# Fitting a nanobody to a SnoaL-like domain

A site that mixes oily side chains with charged ones poses a chemical problem: a binder must cover the nonpolar surface without stranding polar groups away from water or a partner. The target here, a SnoaL-like domain-containing protein from Hypocreomycetidae, presented such a mixture across its helices, strands and loops.

Target sequence: MSFKETIENTATGWISDLESRSLDIVVSKWTDDIHYAVHPDDAGVYPMTREQFRTNDRTATIFQNLKLFKIRVNEIYSDAEKRTVTMVCTSNGELEVGPYRTDCLFVLTMTEDGKKIVKLTEWLDTHSRQ

Starting nanobody: QVQLQESGGGLVQAGGSLRLSCAASGSISLPYHMGWYRQAPGKQRELLASIKIDGGNNYADSVKDRFTISRDNAKNTVYLQINSLKPEDTAVYYCNSSKKVSAFGPEDYWGQGTQVTVSS

All structures and outcomes described here were computed, and none was measured. Residues are numbered sequentially along each chain, without an antibody numbering scheme. Edits always refer to the binder.

The starting nanobody reached the target through its third hypervariable loop, CDR3. Its Phe104 lay among the target's Leu18, Phe53, Ile62, Phe63 and Phe69, its Ala103 backbone hydrogen-bonded to target Ser91 and Glu122, and its Glu107 formed a salt bridge with target Arg58.

## 1. Ser98Ile

Ser98Ile, in CDR3, was predicted to be helpful relative to the starting design. Serine had made no steady contact, whereas isoleucine rested against target Leu95 and Val97, probably gaining by covering these nonpolar side chains. The binder's framework Tyr37 also gained a hydrogen bond to target Glu96, although its Lys100 lost one to the backbone of target Asp125. The edit was carried forward.

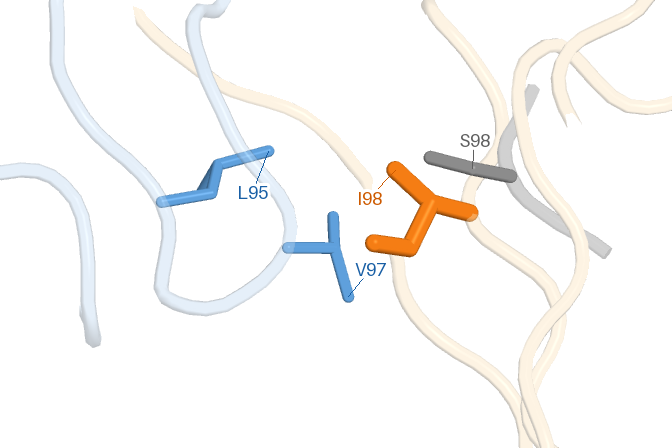
Ser98Ile beside target Leu95 and Val97, with the old side chain in gray, the new one in orange and target residues in blue. The close-ups each come from a single predicted structure, whose polar contacts are dashed; the text counts only contacts that most of the models share.

## 2. Lys52Thr/Val101Trp/Ser102His

Predicted affinity decreased sharply with Lys52Thr/Val101Trp/Ser102His, and the edits were dropped. In CDR3, Val101 had lain against target Arg58 and Ile62, and Ser102 had hydrogen-bonded to target Tyr100 and Glu122; Lys52, in CDR2, had no steady partner. Large rings may have crowded the loop, but the mutant could not be placed reliably on the target.

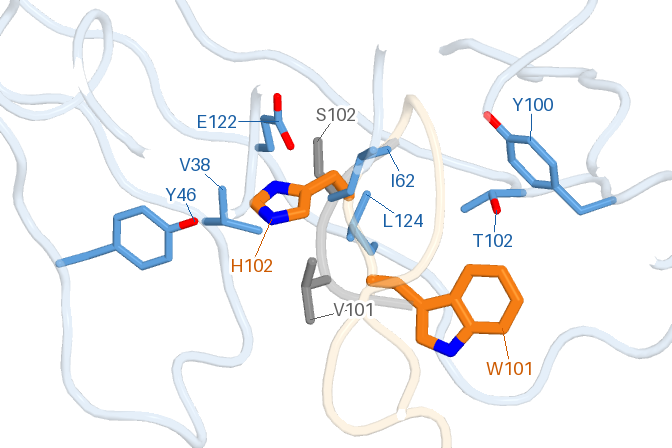
Val101Trp and Ser102His with target residues including Ile62, Tyr100 and Glu122.

## 3. Val101Ile/Ser102Ala/Gly105Asn

Val101Ile/Ser102Ala/Gly105Asn, all in CDR3, gave a far poorer predicted binder than the best design so far and was set aside. Alanine removed the hydroxyl that had bonded to target Glu122, and asparagine replaced a flexible glycine whose backbone had bonded to target Tyr100. Either change, or the extra bulk at 101, could have mattered; no dependable complex emerged to distinguish them.

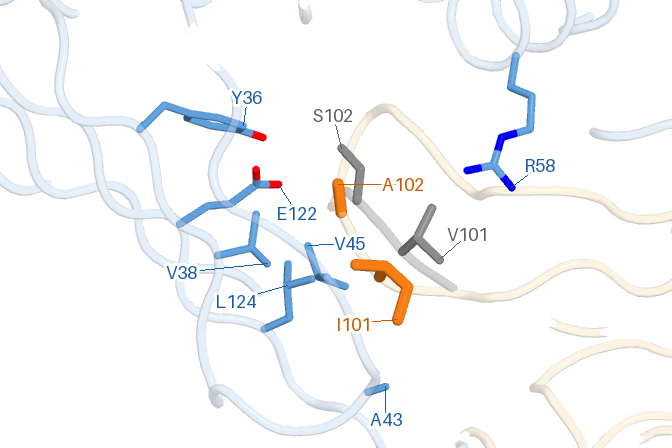
Val101Ile and Ser102Ala with target residues including Val38, Arg58 and Glu122.

## 4. Glu107Ser

The single CDR3 edit Glu107Ser was predicted to be harmful. Glutamate had lain against target Arg58 and Thr61 and paired with the arginine's positive charge. The short, uncharged serine only grazed that arginine, and binder Val101 lost its packing there too. Loss of the salt bridge was the likely cost, and glutamate stayed.

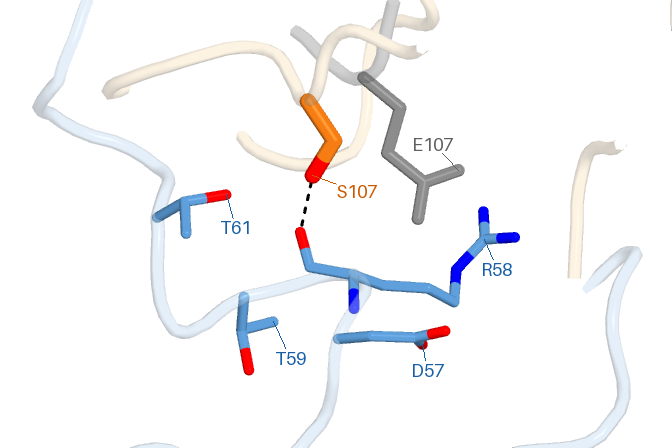
Glu107Ser beside target Asp57, Arg58, Thr59 and Thr61.

## 5. Ile53Asn/Ala103Tyr/Phe104Ile

Ile53Asn/Ala103Tyr/Phe104Ile was predicted to be strongly deleterious and was not kept. Ile53, in CDR2, had no steady contact, but Ala103 had fitted against target Thr102, Cys104 and Phe106, and Phe104 had occupied the neighbouring hydrophobic pocket. Enlarging one CDR3 residue while shrinking the next plausibly spoiled that fit, though the mutant's position was too uncertain to tell.

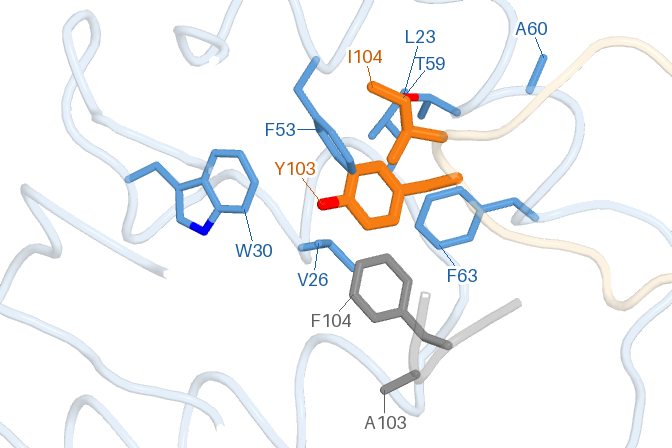
Phe104Ile and Ala103Tyr laid onto the earlier design's pose, with target residues including Trp30, Phe53 and Phe63.

## 6. Ala103Leu

With Ala103Leu alone, predicted affinity decreased. Leucine reached target Trp14, Leu18 and Tyr36, but the backbone hydrogen bond to target Ser91 disappeared and the nanobody shifted. Despite new contacts from its Lys99 and Lys100, its Tyr32 and Tyr37 lost hydrogen bonds to target Pro99 and Glu96, respectively. Added hydrophobic contact apparently did not repay the displacement, so alanine remained.

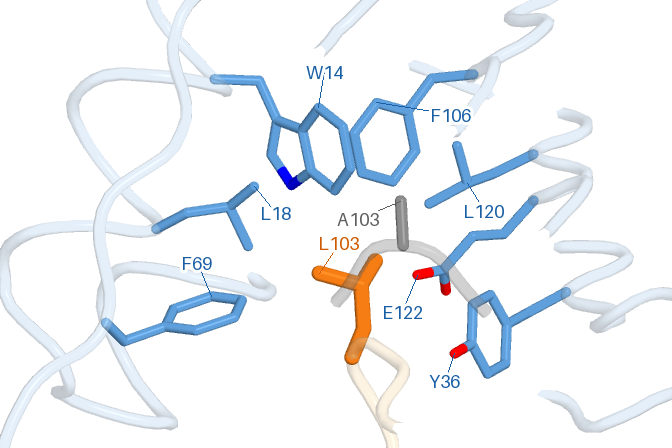
Ala103Leu, with the old binder laid onto the new pose, among target residues including Trp14, Leu18, Tyr36 and Phe106.

## 7. Lys99Arg/Ser102Tyr/Gly105Ser

The CDR3 mutant Lys99Arg/Ser102Tyr/Gly105Ser was a much poorer predicted binder and was discarded. Lys99 had formed a salt bridge with target Asp42, which arginine could in principle preserve. Tyrosine was a more drastic replacement for the small serine beside target Glu122, and losing glycine may have constrained the backbone. Without a trustworthy pose, these remained conjectures.

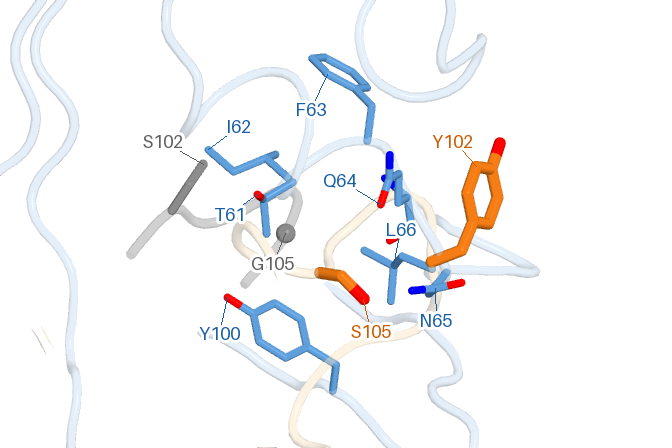
Ser102Tyr and Gly105Ser laid onto the earlier design's pose, with target residues including Ile62, Leu66 and Tyr100.

## 8. Tyr32Leu/Ala103Gly/Phe104Val

Tyr32Leu/Ala103Gly/Phe104Val was predicted to be very harmful and went no further. In CDR1, Tyr32 had hydrogen-bonded to target Gln130 and the backbone of target Pro99, and leucine offered no hydroxyl. Both CDR3 edits removed nonpolar surface that had rested on the target. An underfilled pocket was a reasonable suspicion, but the new contacts could not be established.

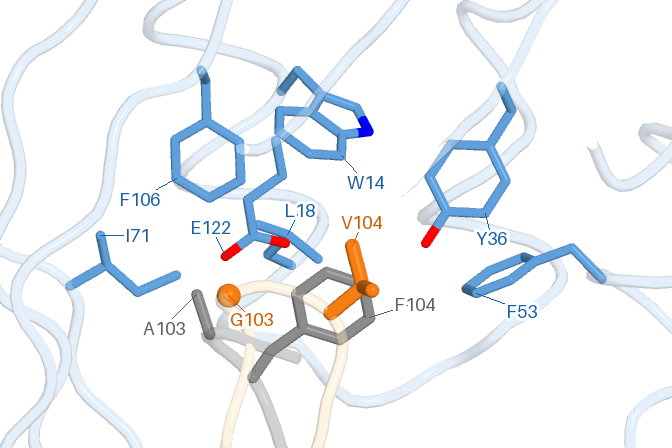
Phe104Val and Ala103Gly with target residues including Leu18, Phe53 and Phe106.

## 9. Ser29Arg/Ile53Arg/Gly105Asn

A large decrease in predicted affinity followed Ser29Arg/Ile53Arg/Gly105Asn, leaving the best design so far unchanged. Ser29, in CDR1, had only brushed target Asp42, Ile53 had no steady partner, and Gly105 had bonded to target Tyr100 through its backbone. These modest contacts did not readily explain so large a loss, and the mutant had no convincing placement.

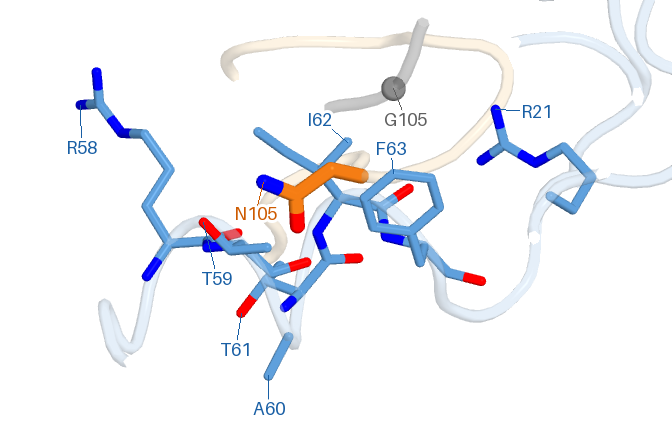
Gly105Asn laid onto the earlier design's pose, with target residues including Arg21, Thr59 and Ile62.

## 10. Lys52Arg/Ser102Arg/Phe104Asp

Lys52Arg/Ser102Arg/Phe104Asp was predicted to be severely deleterious and was rejected. Phe104 had been surrounded largely by the target's aromatic and aliphatic side chains, where a carboxylate would be costly to strip of water. Arginine at 102 also demanded much more room than serine. Both were plausible causes, though no reliable complex was obtained.

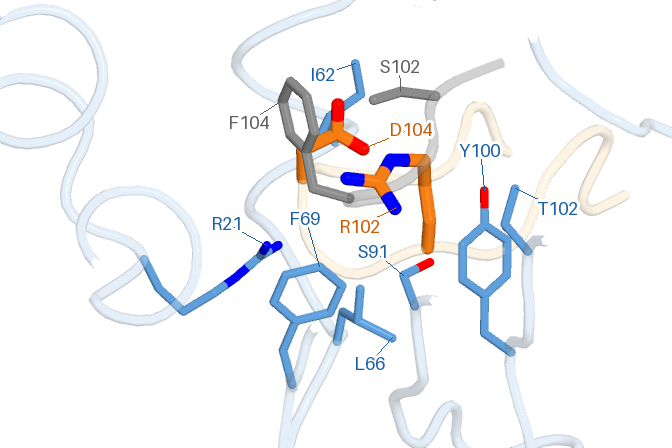
Phe104Asp and Ser102Arg laid onto the earlier design's pose, with target residues including Ile62, Phe69 and Tyr100.

## 11. Phe104Met/Gly105Met/Glu107Asp

Predicted affinity decreased steeply for Phe104Met/Gly105Met/Glu107Asp, and none of these edits was retained. Methionine kept position 104 nonpolar but lacked the flat ring that had met the target's phenylalanines. Position 105 gained bulk, while the acid facing target Arg58 became shorter. The binding geometry was unresolved, and the effects could not be separated.

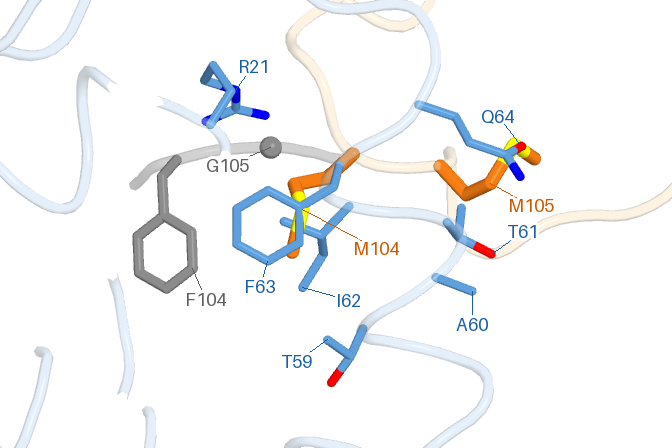
Phe104Met and Gly105Met laid onto the earlier design's pose, with target residues including Arg21, Ile62 and Phe63.

## 12. Ser102Val/Ala103His/Gly105Leu

Ser102Val/Ala103His/Gly105Leu made a far poorer predicted binder and was abandoned. These small CDR3 residues had between them hydrogen-bonded to target Ser91, Tyr100 and Glu122. Enlarging them together may have kept the backbone from approaching its partners, but the model settled on no clear arrangement.

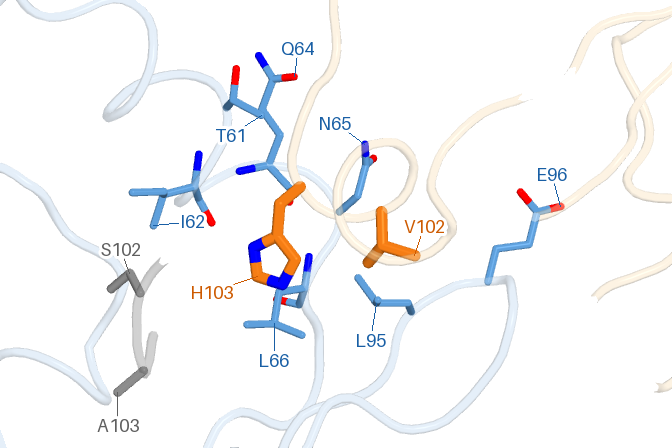
Ala103His and Ser102Val laid onto the earlier design's pose, with target residues including Ile62, Leu66 and Leu95.

## 13. Ser27His/Ala103Met/Phe104Tyr

The combination Ser27His/Ala103Met/Phe104Tyr was predicted to be highly harmful and was left behind. Ser27, in CDR1, had scarcely reached target Asp42. Methionine added bulk where leucine had already fared poorly, and tyrosine added a hydroxyl to a ring in mostly oily surroundings. Suspicion therefore fell on the CDR3 edits, with no secure pose to confirm it.

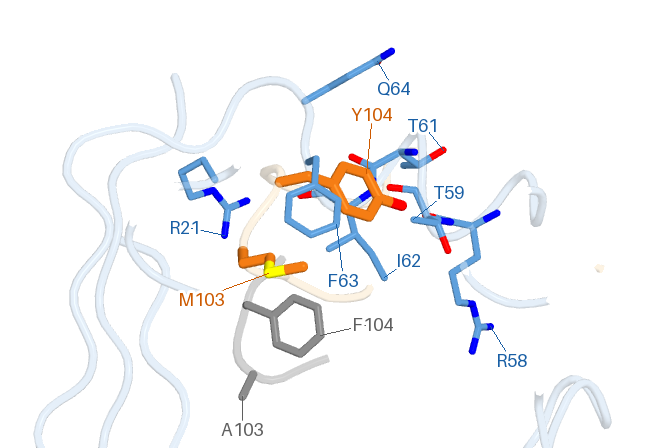
Phe104Tyr and Ala103Met laid onto the earlier design's pose, with target residues including Arg58, Ile62 and Phe63.

## 14. His33Phe/Asn58Arg/Glu107Asp

Predicted affinity increased with His33Phe/Asn58Arg/Glu107Asp, which became the best design so far. In CDR1, histidine had rested on target Val97, whereas phenylalanine spread across target Leu95, Val97, Gly98 and Tyr100. In CDR2, Asn58 had merely skimmed target Val97; the new arginine packed against it, formed a salt bridge with target Glu94 and hydrogen-bonded to the backbone of target Glu96.

The shorter Asp107, however, hardly reached the target's own Arg58. The nanobody also shifted, gaining backbone hydrogen bonds from CDR1 to target His127 and Arg129 while its Ile98 lost its packing. The gains probably outweighed these losses, but no edit was tested alone.

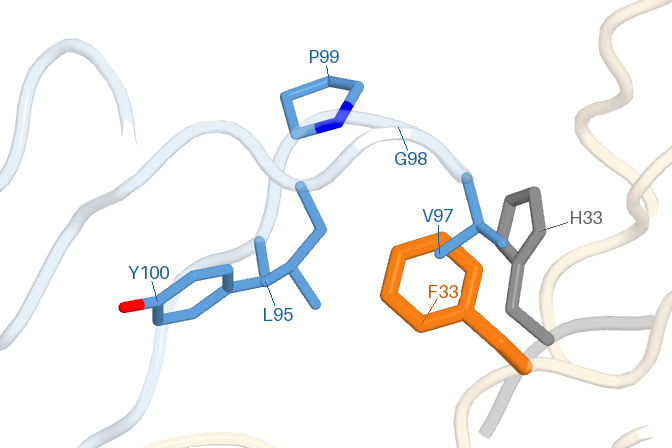
His33Phe beside target Leu95, Val97, Gly98, Pro99 and Tyr100.

## 15. Ser29Asn/Gly105Asp/Tyr109Thr

Ser29Asn/Gly105Asp/Tyr109Thr was predicted to be deleterious and was not adopted. Asn29 gained a hydrogen bond to target Asp42, but CDR3 positions 105 and 109 lost their faint contacts with target Ile62 and Ala43. Binder Ser102 and Ala103 also stopped packing against target Val38 and Leu18. An unpaired charge near the hydrophobic pocket may have unsettled the loop.

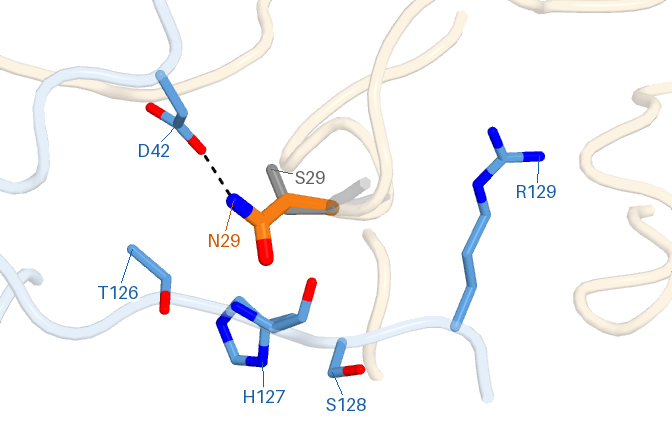
Ser29Asn with target residues including Asp42, His127 and Arg129.

## 16. Ser29Asp/Gly105Ile/Pro106Met

Ser29Asp/Gly105Ile/Pro106Met was a better predicted binder, and all its edits were carried forward. Gly105 had by now only grazed target Ile62, whereas isoleucine settled against target Phe53 and Thr59. Pro106 had contacted target Arg58 and Leu95; methionine instead met target Ile62 and Tyr100. The pose moved, restoring the packing of binder Ile98 and breaking the CDR1 backbone bonds.

Added nonpolar contact plausibly offset the placement of Asp29 near the like charge of target Asp42. Earlier replacements of Gly105 had all come with other edits, so their failure had never shown that glycine was required.

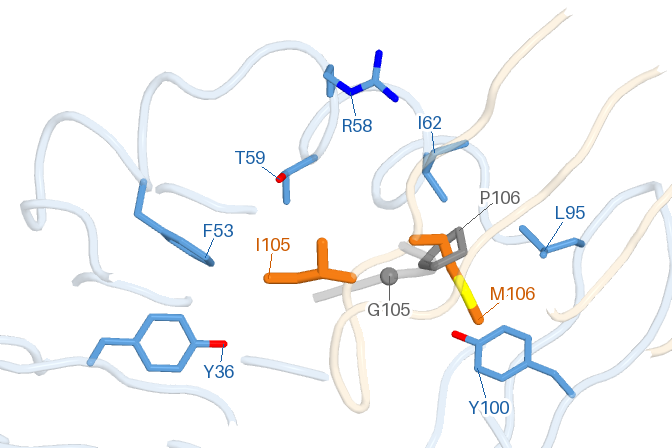
Pro106Met and Gly105Ile with target residues including Phe53, Thr59, Ile62 and Tyr100.

## 17. Lys100Ile/Val101Ala/Asp108Asn

The CDR3 edits Lys100Ile/Val101Ala/Asp108Asn were predicted to be beneficial together and were kept. Ile100 gave up lysine's hydrogen bonds to target Arg101 and Thr102 and leaned on target Tyr100. Position 101 remained in light contact, while Asn108 lost aspartate's contacts with target Arg58 and Ile62. Nearby, binder Ser102 regained its hydrogen bond to target Glu122, and the Ala103 backbone gained one to target Tyr100. The loop may have seated better, but it also lost some packing, so the contacts gave no clear explanation.

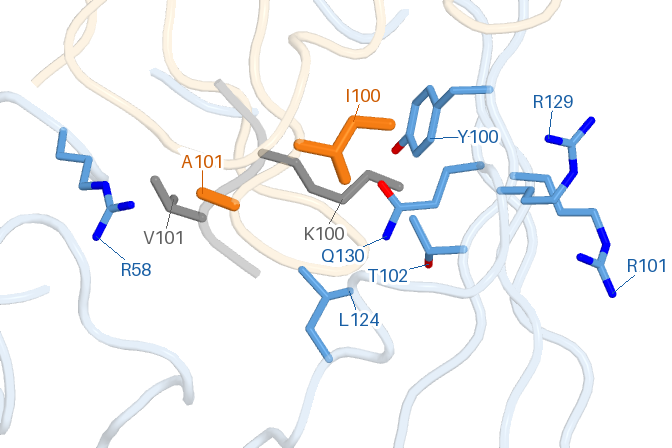
Lys100Ile and Val101Ala with target residues including Tyr100, Arg101, Thr102 and Leu124.

## 18. Phe33Ser/Ser50Thr/Ala101Lys

Phe33Ser/Ser50Thr/Ala101Lys greatly decreased predicted affinity and was discarded. Serine at 33 retained only a glancing contact with target Val97 in place of phenylalanine's broad coverage. In CDR2, Thr50 still packed against that valine but lost the hydrogen bond to its backbone, and binder Lys101 found no firm partner. The nanobody shifted, and its Tyr32, Arg58 and Ile98 each lost packing. Uncovering the hydrophobic strand surface probably contributed, although the edits were not separated.

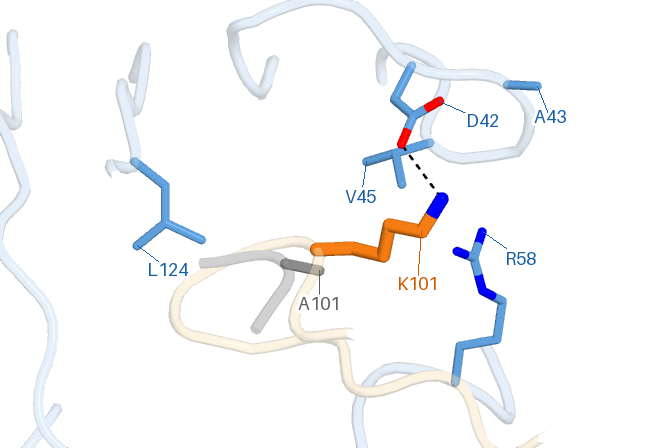
Ala101Lys with target Asp42, Ala43, Val45, Arg58 and Leu124.

## The final design and what the target favored

Mutant 17 was the best overall, a far better predicted binder than the start, with a confidently modelled interface. It carried Ser29Asp, His33Phe, Asn58Arg, Ser98Ile, Lys100Ile, Val101Ala, Gly105Ile, Pro106Met, Glu107Asp and Asp108Asn.

Final sequence: QVQLQESGGGLVQAGGSLRLSCAASGSIDLPYFMGWYRQAPGKQRELLASIKIDGGNRYADSVKDRFTISRDNAKNTVYLQINSLKPEDTAVYYCNSIKIASAFIMDNYWGQGTQVTVSS

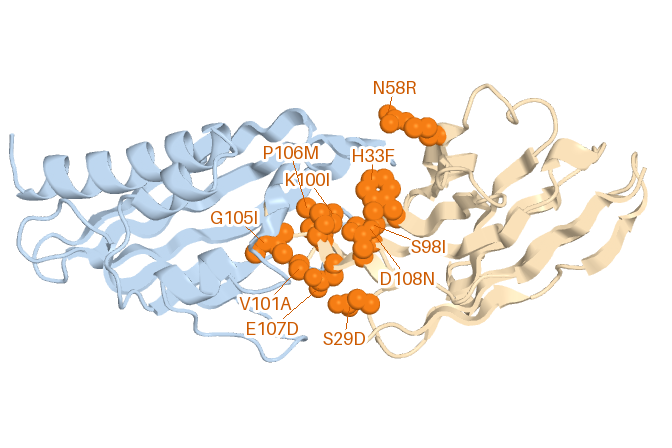
The whole final complex, with the target in pale blue, the binder in pale orange and side chains that differ from the start as orange spheres.

The predictions favored a CDR3 that placed Phe104 among target Leu18, Phe53, Ile62, Phe63 and Phe69, preceded by the small Ser102 and Ala103, which supplied hydrogen bonds to target Ser91, Tyr100 and Glu122. Every mutant that altered binder positions 102 to 104 fared worse, although only Ala103Leu was tested alone.

Around this anchor, the favored designs put nonpolar side chains at binder positions 33, 98, 100 and 106 to cover target Leu95, Val97 and Tyr100, and at 105 to meet target Ile62. Complementary charges completed the final interface: binder Arg58 with target Glu94, binder Lys99 with target Asp42, and an acid at binder 107 with target Arg58.

Judged mostly from combined edits, the predictions argued against bulk at 102 or 103, replacement of the phenylalanine at 104, an acid at 105, and serine at 33 or 107.